# Substitutions in a nanobody against a YcxB-like protein

The starting design is a nanobody modelled against a YcxB-like protein domain-containing protein from Tenacibaculum. Nothing here is measured: all structures and effects on binding are computed predictions.

Target sequence: MEASLKSKKYCIISSERNSYQLDLGHKTIELTFCQLLVLRKKIKYYTSFDKLEKLLNGDNYVLIFLADKSHLLYLDIPHLIELKDLIESIFI

Starting design: QVQLQESGGGLVQAGGSLRLSCAASGNISSIKNMGWYRQAPGKEREFVAGIFNGGPYYADSVKGRFTISRDNAKNTVYLQMNSLKPEDTAVYYCAAHDRDLIIVYWGQGTQVTVSS

Modelled complex:
Amino acid sequence: MEASLKSKKYCIISSERNSYQLDLGHKTIELTFCQLLVLRKKIKYYTSFDKLEKLLNGDNYVLIFLADKSHLLYLDIPHLIELKDLIESIFI
Amino acid sequence: QVQLQESGGGLVQAGGSLRLSCAASGNISSIKNMGWYRQAPGKEREFVAGIFNGGPYYADSVKGRFTISRDNAKNTVYLQMNSLKPEDTAVYYCAAHDRDLIIVYWGQGTQVTVSS
Repeated sequence: MEASLKSKKYCIISSERNSYQLDLGHKTIELTFCQLLVLRKKIKYYTSFDKLEKLLNGDNYVLIFLADKSHLLYLDIPHLIELKDLIESIFI
Repeated sequence: QVQLQESGGGLVQAGGSLRLSCAASGNISSIKNMGWYRQAPGKEREFVAGIFNGGPYYADSVKGRFTISRDNAKNTVYLQMNSLKPEDTAVYYCAAHDRDLIIVYWGQGTQVTVSS
């Protein structure tokens, strides 16, 4: 990532057993593996063709509850796709 | 079609209070999820507070200072902003979300300016 762009890639760090730290830059969210699977399902839902079409034809933002509703993510389409790619890389 | 009209913005000194209102009109029978967003000059629009699936949610930067509430009879959502800081200066937008929390309507915005 180029330093001058101020853009920030999301990252995820696997820590000790069944614990994942999702780093969003401004916020770090701790997830169990089960909570990560729930997030994966929600990301797949919001990146389906009809949902992406709706986002592109209106506003480019989605809200996602995660970690058993303890956190709320507000994502535009580029960040939603970035999160999708990140999550899927864990399940290869 | 749904129309959202914000009001209550203005100029206030740091430490002061403002109450924003967002009145929804039109075909509003399915609109149960509403929120407030703000955009400061040169920054991206960010979430402030919302009533989603019956419960209030707040951005960390405003928790404890701002309170969101709803009057279902008037189809109006309020944002009580206390202990205002200069960094709260922004255009505040009301938004309506569908049942999947995708934003489907935006208001025109109301300016809040907090002077030091």

Numbering is sequential along each chain, not by an antibody scheme.

The nanobody covers a hydrophobic patch on the target's strands, formed by L63, F65, L72 and Y74. It does so with framework Y37 and F47, CDR2 residues F52 and Y57, and CDR3 residues H97 and L101.

CDR3 also reaches a helical region, where binder I102 rests against target Y46 and L55, and binder D98 forms a salt bridge with target K54. Binder D100 pairs with target K51, hydrogen-bonds to Y45 and makes a backbone hydrogen bond to Y46.

## Trial 1: Y57T+I103P

Problem: What do a smaller CDR2 side chain and a CDR3 proline do?

Solution: Y57T+I103P is favored by the calculation and becomes the working design. Threonine keeps the tyrosine's contacts with target F65 and L72, while position 103 still only grazes the target. Binder F47 gains contact with target L63 as H97 loses it, and binder I102 leaves target Y46. Proline may stiffen CDR3, but this trial cannot separate the substitutions.

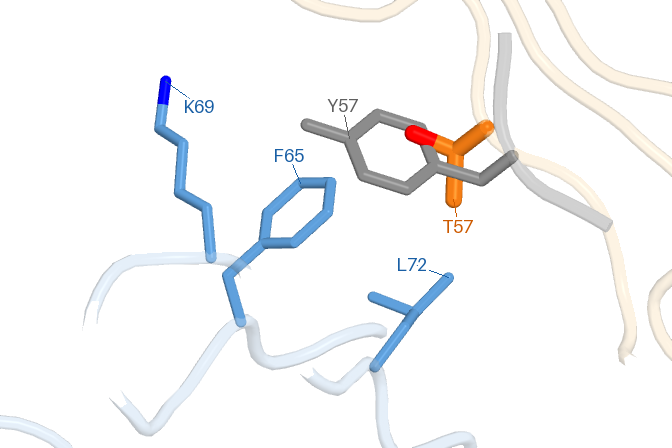
Y57T beside target F65, K69 and L72, with the old side chain gray, the new one orange and target residues blue. Only one of the repeated predictions is pictured each time, with dashes for its possible hydrogen bonds; the discussion ignores those that don't recur across predictions.

## Trial 2: L101P

Problem: How does proline fare at position 101?

Solution: L101P is strongly disfavored by the calculation and is dropped. Leucine lies against target L63 and F65 and shares a backbone hydrogen bond with L63. The variant cannot be placed reliably, perhaps because proline, with its constrained backbone and missing amide hydrogen, pairs poorly with a strand.

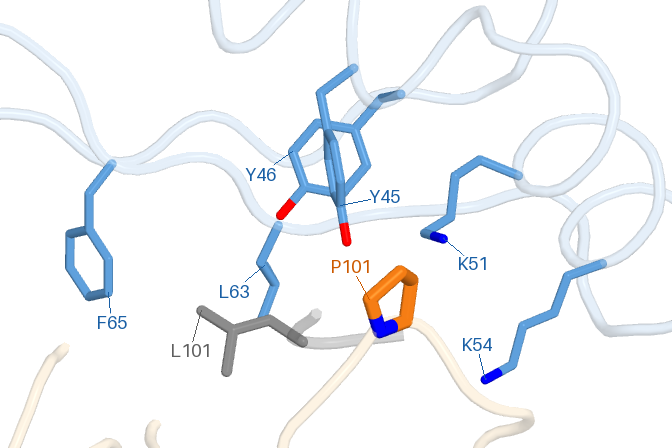
L101P overlaid on the earlier pose, near target Y46, L63 and F65.

## Trial 3: F52L+V104K

Problem: What follows from removing a CDR2 ring and adding a CDR3 charge?

Solution: F52L+V104K outperforms the working design in silico and replaces it. Leucine still meets target L63 and F65, so the ring appears dispensable. Binder V104 brushes target K54, whereas the new lysine has no lasting partner. Binder H97 regains target L63, and D100 shifts its salt bridge from target K51 to K54. Neither substitution can be credited alone.

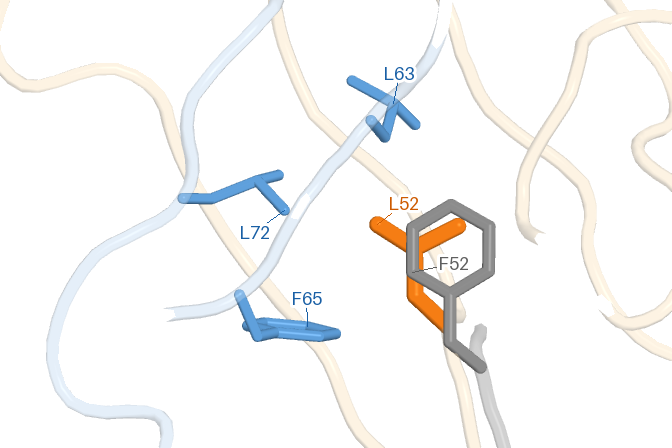
F52L with target L63, F65 and L72.

## Trial 4: D100T+L101E

Problem: What if the negative charge moves one place along CDR3?

Solution: D100T+L101E is predicted to be very harmful and is discarded. No dependable pose emerges. Threonine cannot reproduce the salt bridge to target K54, and glutamate would bring charge against hydrophobic target L63 and F65. Either could be responsible.

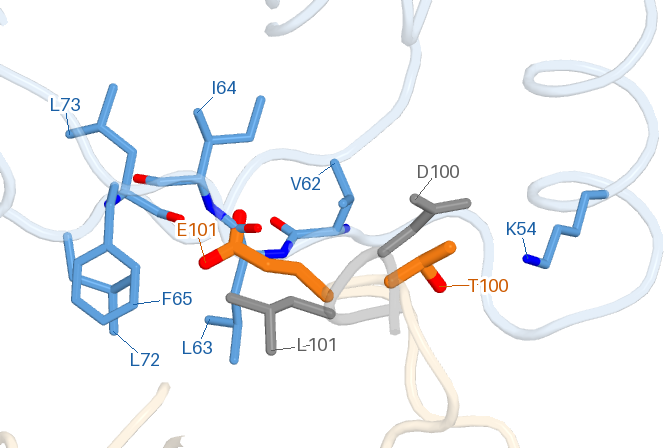
D100T+L101E overlaid on the earlier pose, near target K54, L63 and F65.

## Trial 5: L101F+I102V

Problem: What happens when one hydrophobic residue grows and its neighbor shrinks?

Solution: L101F+I102V greatly underperforms in silico, so the working design stands. Binder L101 fits against target L63 and F65, and I102 against target K54, L55 and V62. Reshaping both may spoil that fit, though the variant's placement is uncertain.

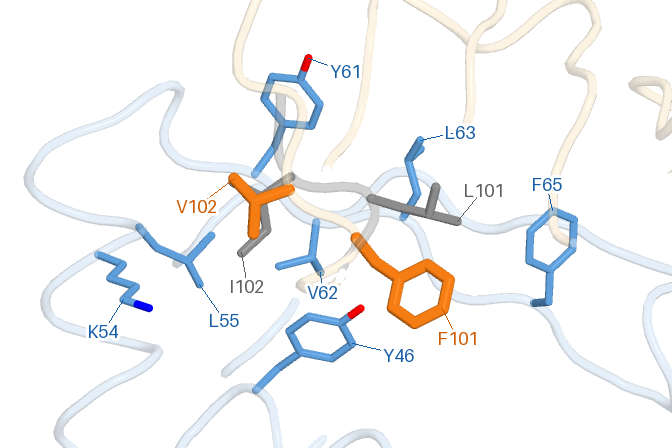
L101F+I102V among target K54, L55, V62, L63 and F65.

## Trial 6: R99K

Problem: Does exchanging one positive side chain for another matter?

Solution: R99K is predicted to be helpful and joins the working design. Neither residue holds a steady contact with the target, so the contacts do not explain the gain.

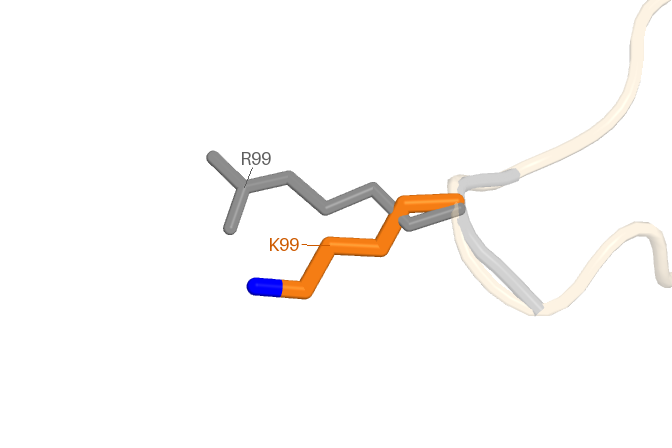
R99K, with no target residue close enough to draw.

## Trial 7: D100G

Problem: What is the effect of removing the side chain at position 100?

Solution: The calculation heavily disfavors D100G, which is not kept. Aspartate hydrogen-bonds to target Y45 and pairs with target K54. Glycine offers neither side-chain interaction and may loosen the loop, plausibly explaining why no clear pose is found.

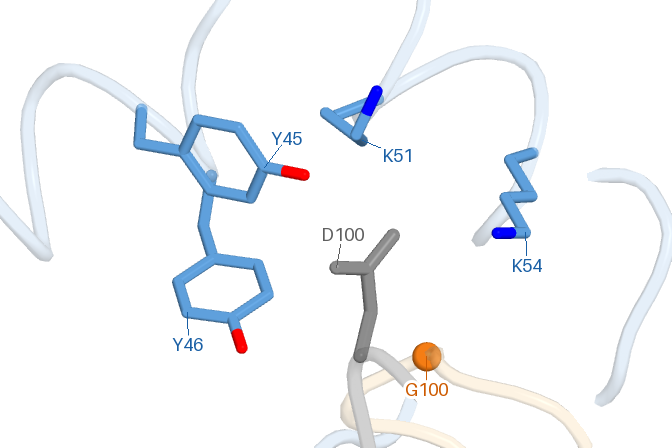
D100G overlaid on the earlier pose, with target Y45, Y46, K51 and K54.

## Trial 8: L101Y

Problem: How does tyrosine compare with leucine here?

Solution: L101Y underperforms by a wide margin in silico and is set aside. Tyrosine retains the backbone hydrogen bond to target L63 and the packing against L63 and F65. The contacts therefore leave the loss unexplained, although the ring may fit less comfortably.

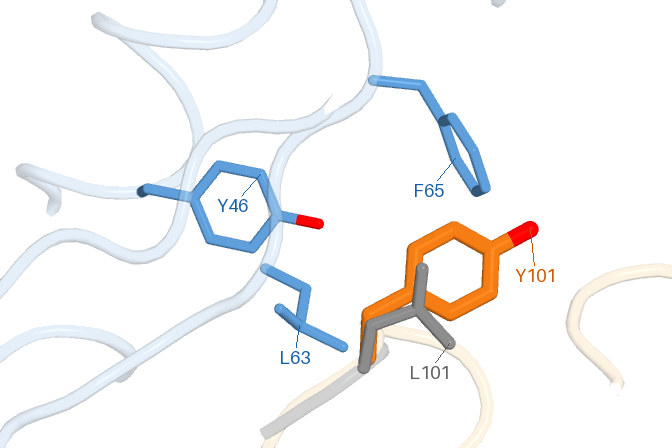
L101Y beside target Y46, L63 and F65.

## Trial 9: L52I+D98W

Problem: What comes of pairing a leucine isomer with an acid-to-aromatic substitution?

Solution: L52I+D98W is predicted to be highly harmful and is rejected. Its pose is unresolved. Tryptophan cannot keep the aspartate's salt bridge to target K54, and isoleucine's branching may sit differently against target L63 and F65. Their separate costs are unknown.

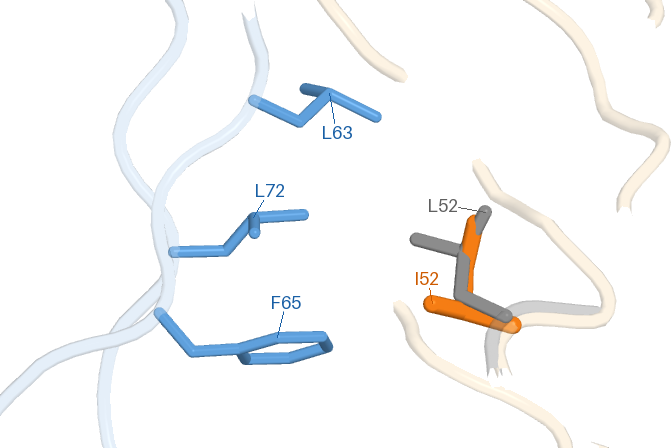
L52I overlaid on the earlier pose, beside target L63, F65 and L72.

## Trial 10: N53D+L101V

Problem: How does the design respond to an acid at 53 and a shorter residue at 101?

Solution: N53D+L101V is sharply disfavored by the calculation, leaving the working design unchanged. The variant has no trustworthy placement. Valine may fall short of target L63 and F65, which leucine reaches. Binder N53 only skims target F65 and K69, but a charge there could also contribute.

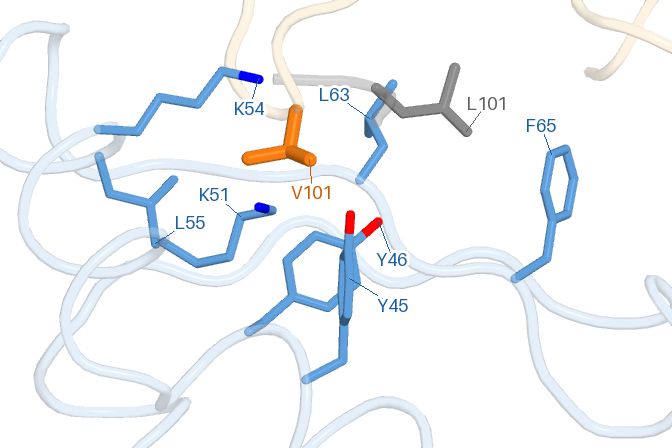
L101V overlaid on the earlier pose, near target Y46, L63 and F65.

## Trial 11: L101F

Problem: What does phenylalanine do when binder I102 stays intact?

Solution: Alone, L101F badly underperforms in silico and is dropped. Like tyrosine, it preserves the backbone bond to target L63 and the contacts with L63 and F65, so these reveal no cause. The shared result suggests that ring size or shape, more than tyrosine's hydroxyl, is the difficulty.

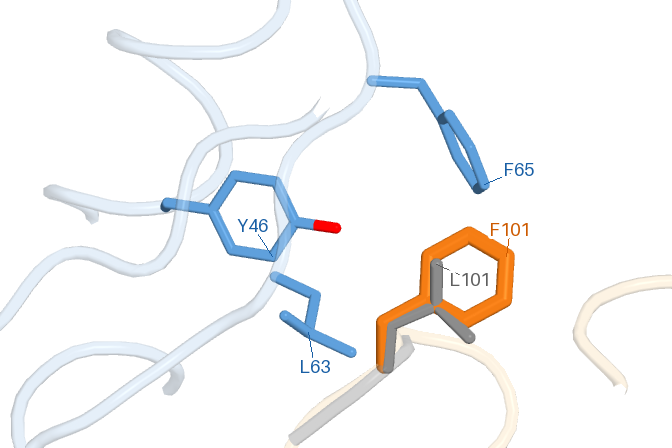
L101F with target Y46, L63 and F65.

## Trial 12: T57L+D98S

Problem: What if position 57 becomes more hydrophobic and 98 becomes neutral?

Solution: T57L+D98S is predicted to do substantial harm and is not adopted. No firm pose results. Serine gives up the charge that pairs with target K54, while leucine may crowd the threonine's site against target F65 and L72. As in trial 9, losing binder D98 is a suspected but unisolated cause.

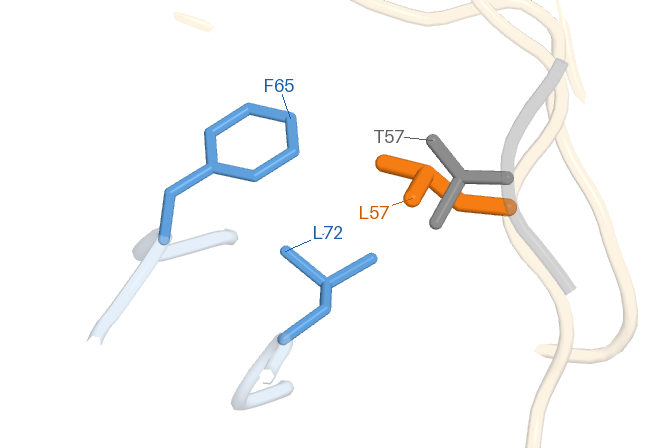
T57L beside target F65 and L72.

## Trial 13: P103I

Problem: What happens when the original isoleucine returns?

Solution: The calculation strongly disfavors P103I, so proline stays. Proline only brushes target D59, Y61 and V62, whereas isoleucine gains a backbone hydrogen bond with target Y61 and contact with Y74. Elsewhere, however, binder R45 loses its salt bridge to target D59, and binder T57 loses target L72. This reversal isolates proline's value in the working design, possibly as a way of shaping CDR3 so that the rest of the nanobody seats well.

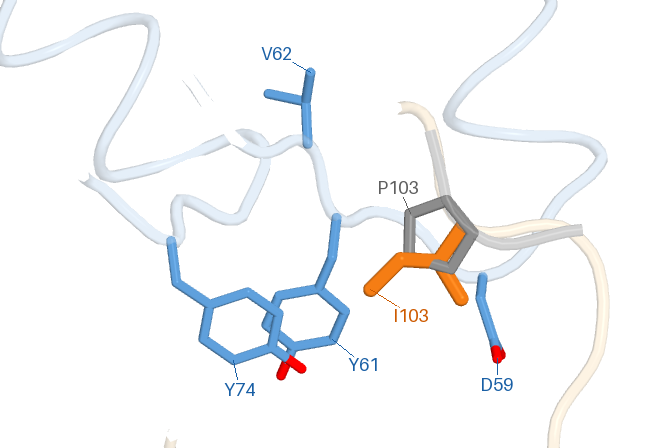
P103I among target D59, Y61, V62 and Y74.

## Trial 14: T57H+D100W

Problem: How do rings at positions 57 and 100 perform?

Solution: T57H+D100W underperforms severely in silico and is discarded. Its placement is unclear. Tryptophan removes the carboxylate that engages target Y45 and K54, consistent with the result for D100G. Histidine could also disturb packing against target F65 and L72.

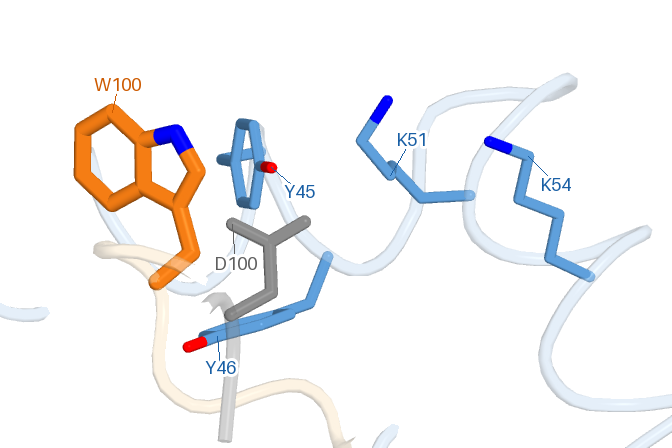
D100W with target Y45, Y46, K51 and K54.

## Trial 15: N53W

Problem: What does a large aromatic residue do at the interface's rim?

Solution: N53W is predicted to be very harmful, and asparagine remains. Asparagine makes only glancing contact with target F65 and K69, yet the variant finds no convincing pose. Tryptophan may lack room or distort CDR2.

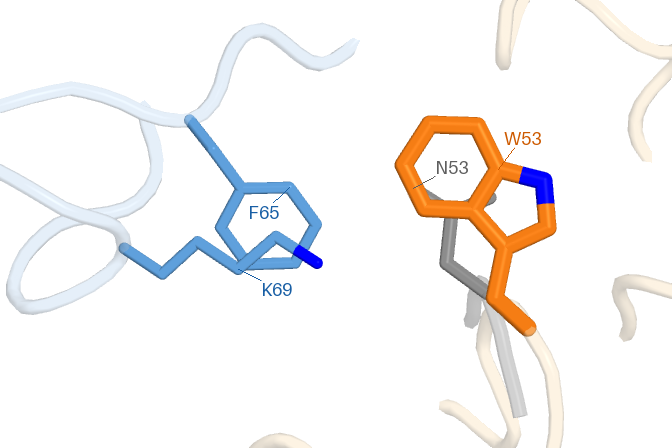
N53W overlaid on the earlier pose, beside target F65 and K69.

## Trial 16: P103Y

Problem: How does tyrosine compare with proline at 103?

Solution: P103Y is heavily disfavored by the calculation and is not kept. Proline's light contact with target D59, Y61 and V62 gives way to an undetermined pose. As with isoleucine, the cost may lie in losing a backbone constraint.

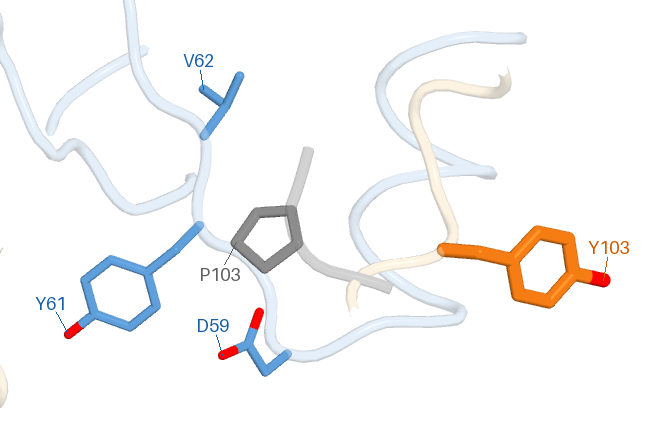
P103Y overlaid on the earlier pose, near target D59, Y61 and V62.

## What the target asks of a binder

The best design carries F52L+Y57T+R99K+I103P+V104K. It far outperforms the start in silico, and its predicted interface is moderately confident.

Final design: QVQLQESGGGLVQAGGSLRLSCAASGNISSIKNMGWYRQAPGKEREFVAGILNGGPTYADSVKGRFTISRDNAKNTVYLQMNSLKPEDTAVYYCAAHDKDLIPKYWGQGTQVTVSS

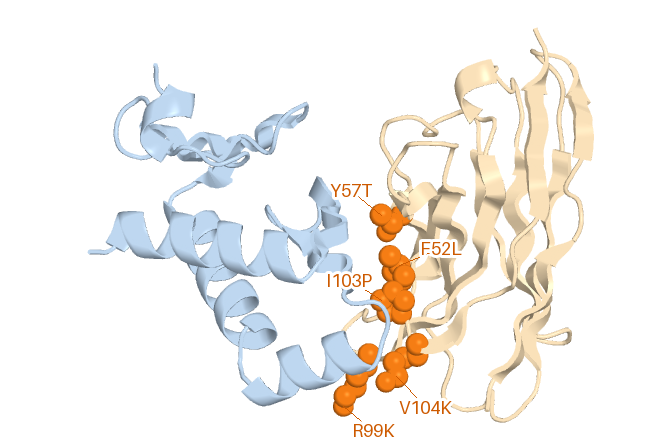
The final complex, with the target pale blue, the binder pale orange and side chains that differ from the start as orange spheres.

The predictions favor covering target L63, F65, L72 and Y74 with framework aromatics Y37 and F47, supported by binder L52, T57 and H97. At binder position 101 they favor leucine, lying against this patch while its backbone pairs with target L63. Next to it, hydrophobic I102 reaches target L55 and V62.

Around that core, they favor complementary polar groups. Binder aspartates 98 and 100 face target K54, with D100 also bonding to target Y45 and Y46, while binder R45 and W106 engage target D59. Proline at binder 103 and lysine at 99 are preferred despite little or no direct contact.

The predictions argue against rings or proline at 101, tryptophan at 53, and replacing D100 or P103. Removing D98, or putting valine or glutamate at 101, also looks unfavorable, though that evidence comes only from paired substitutions.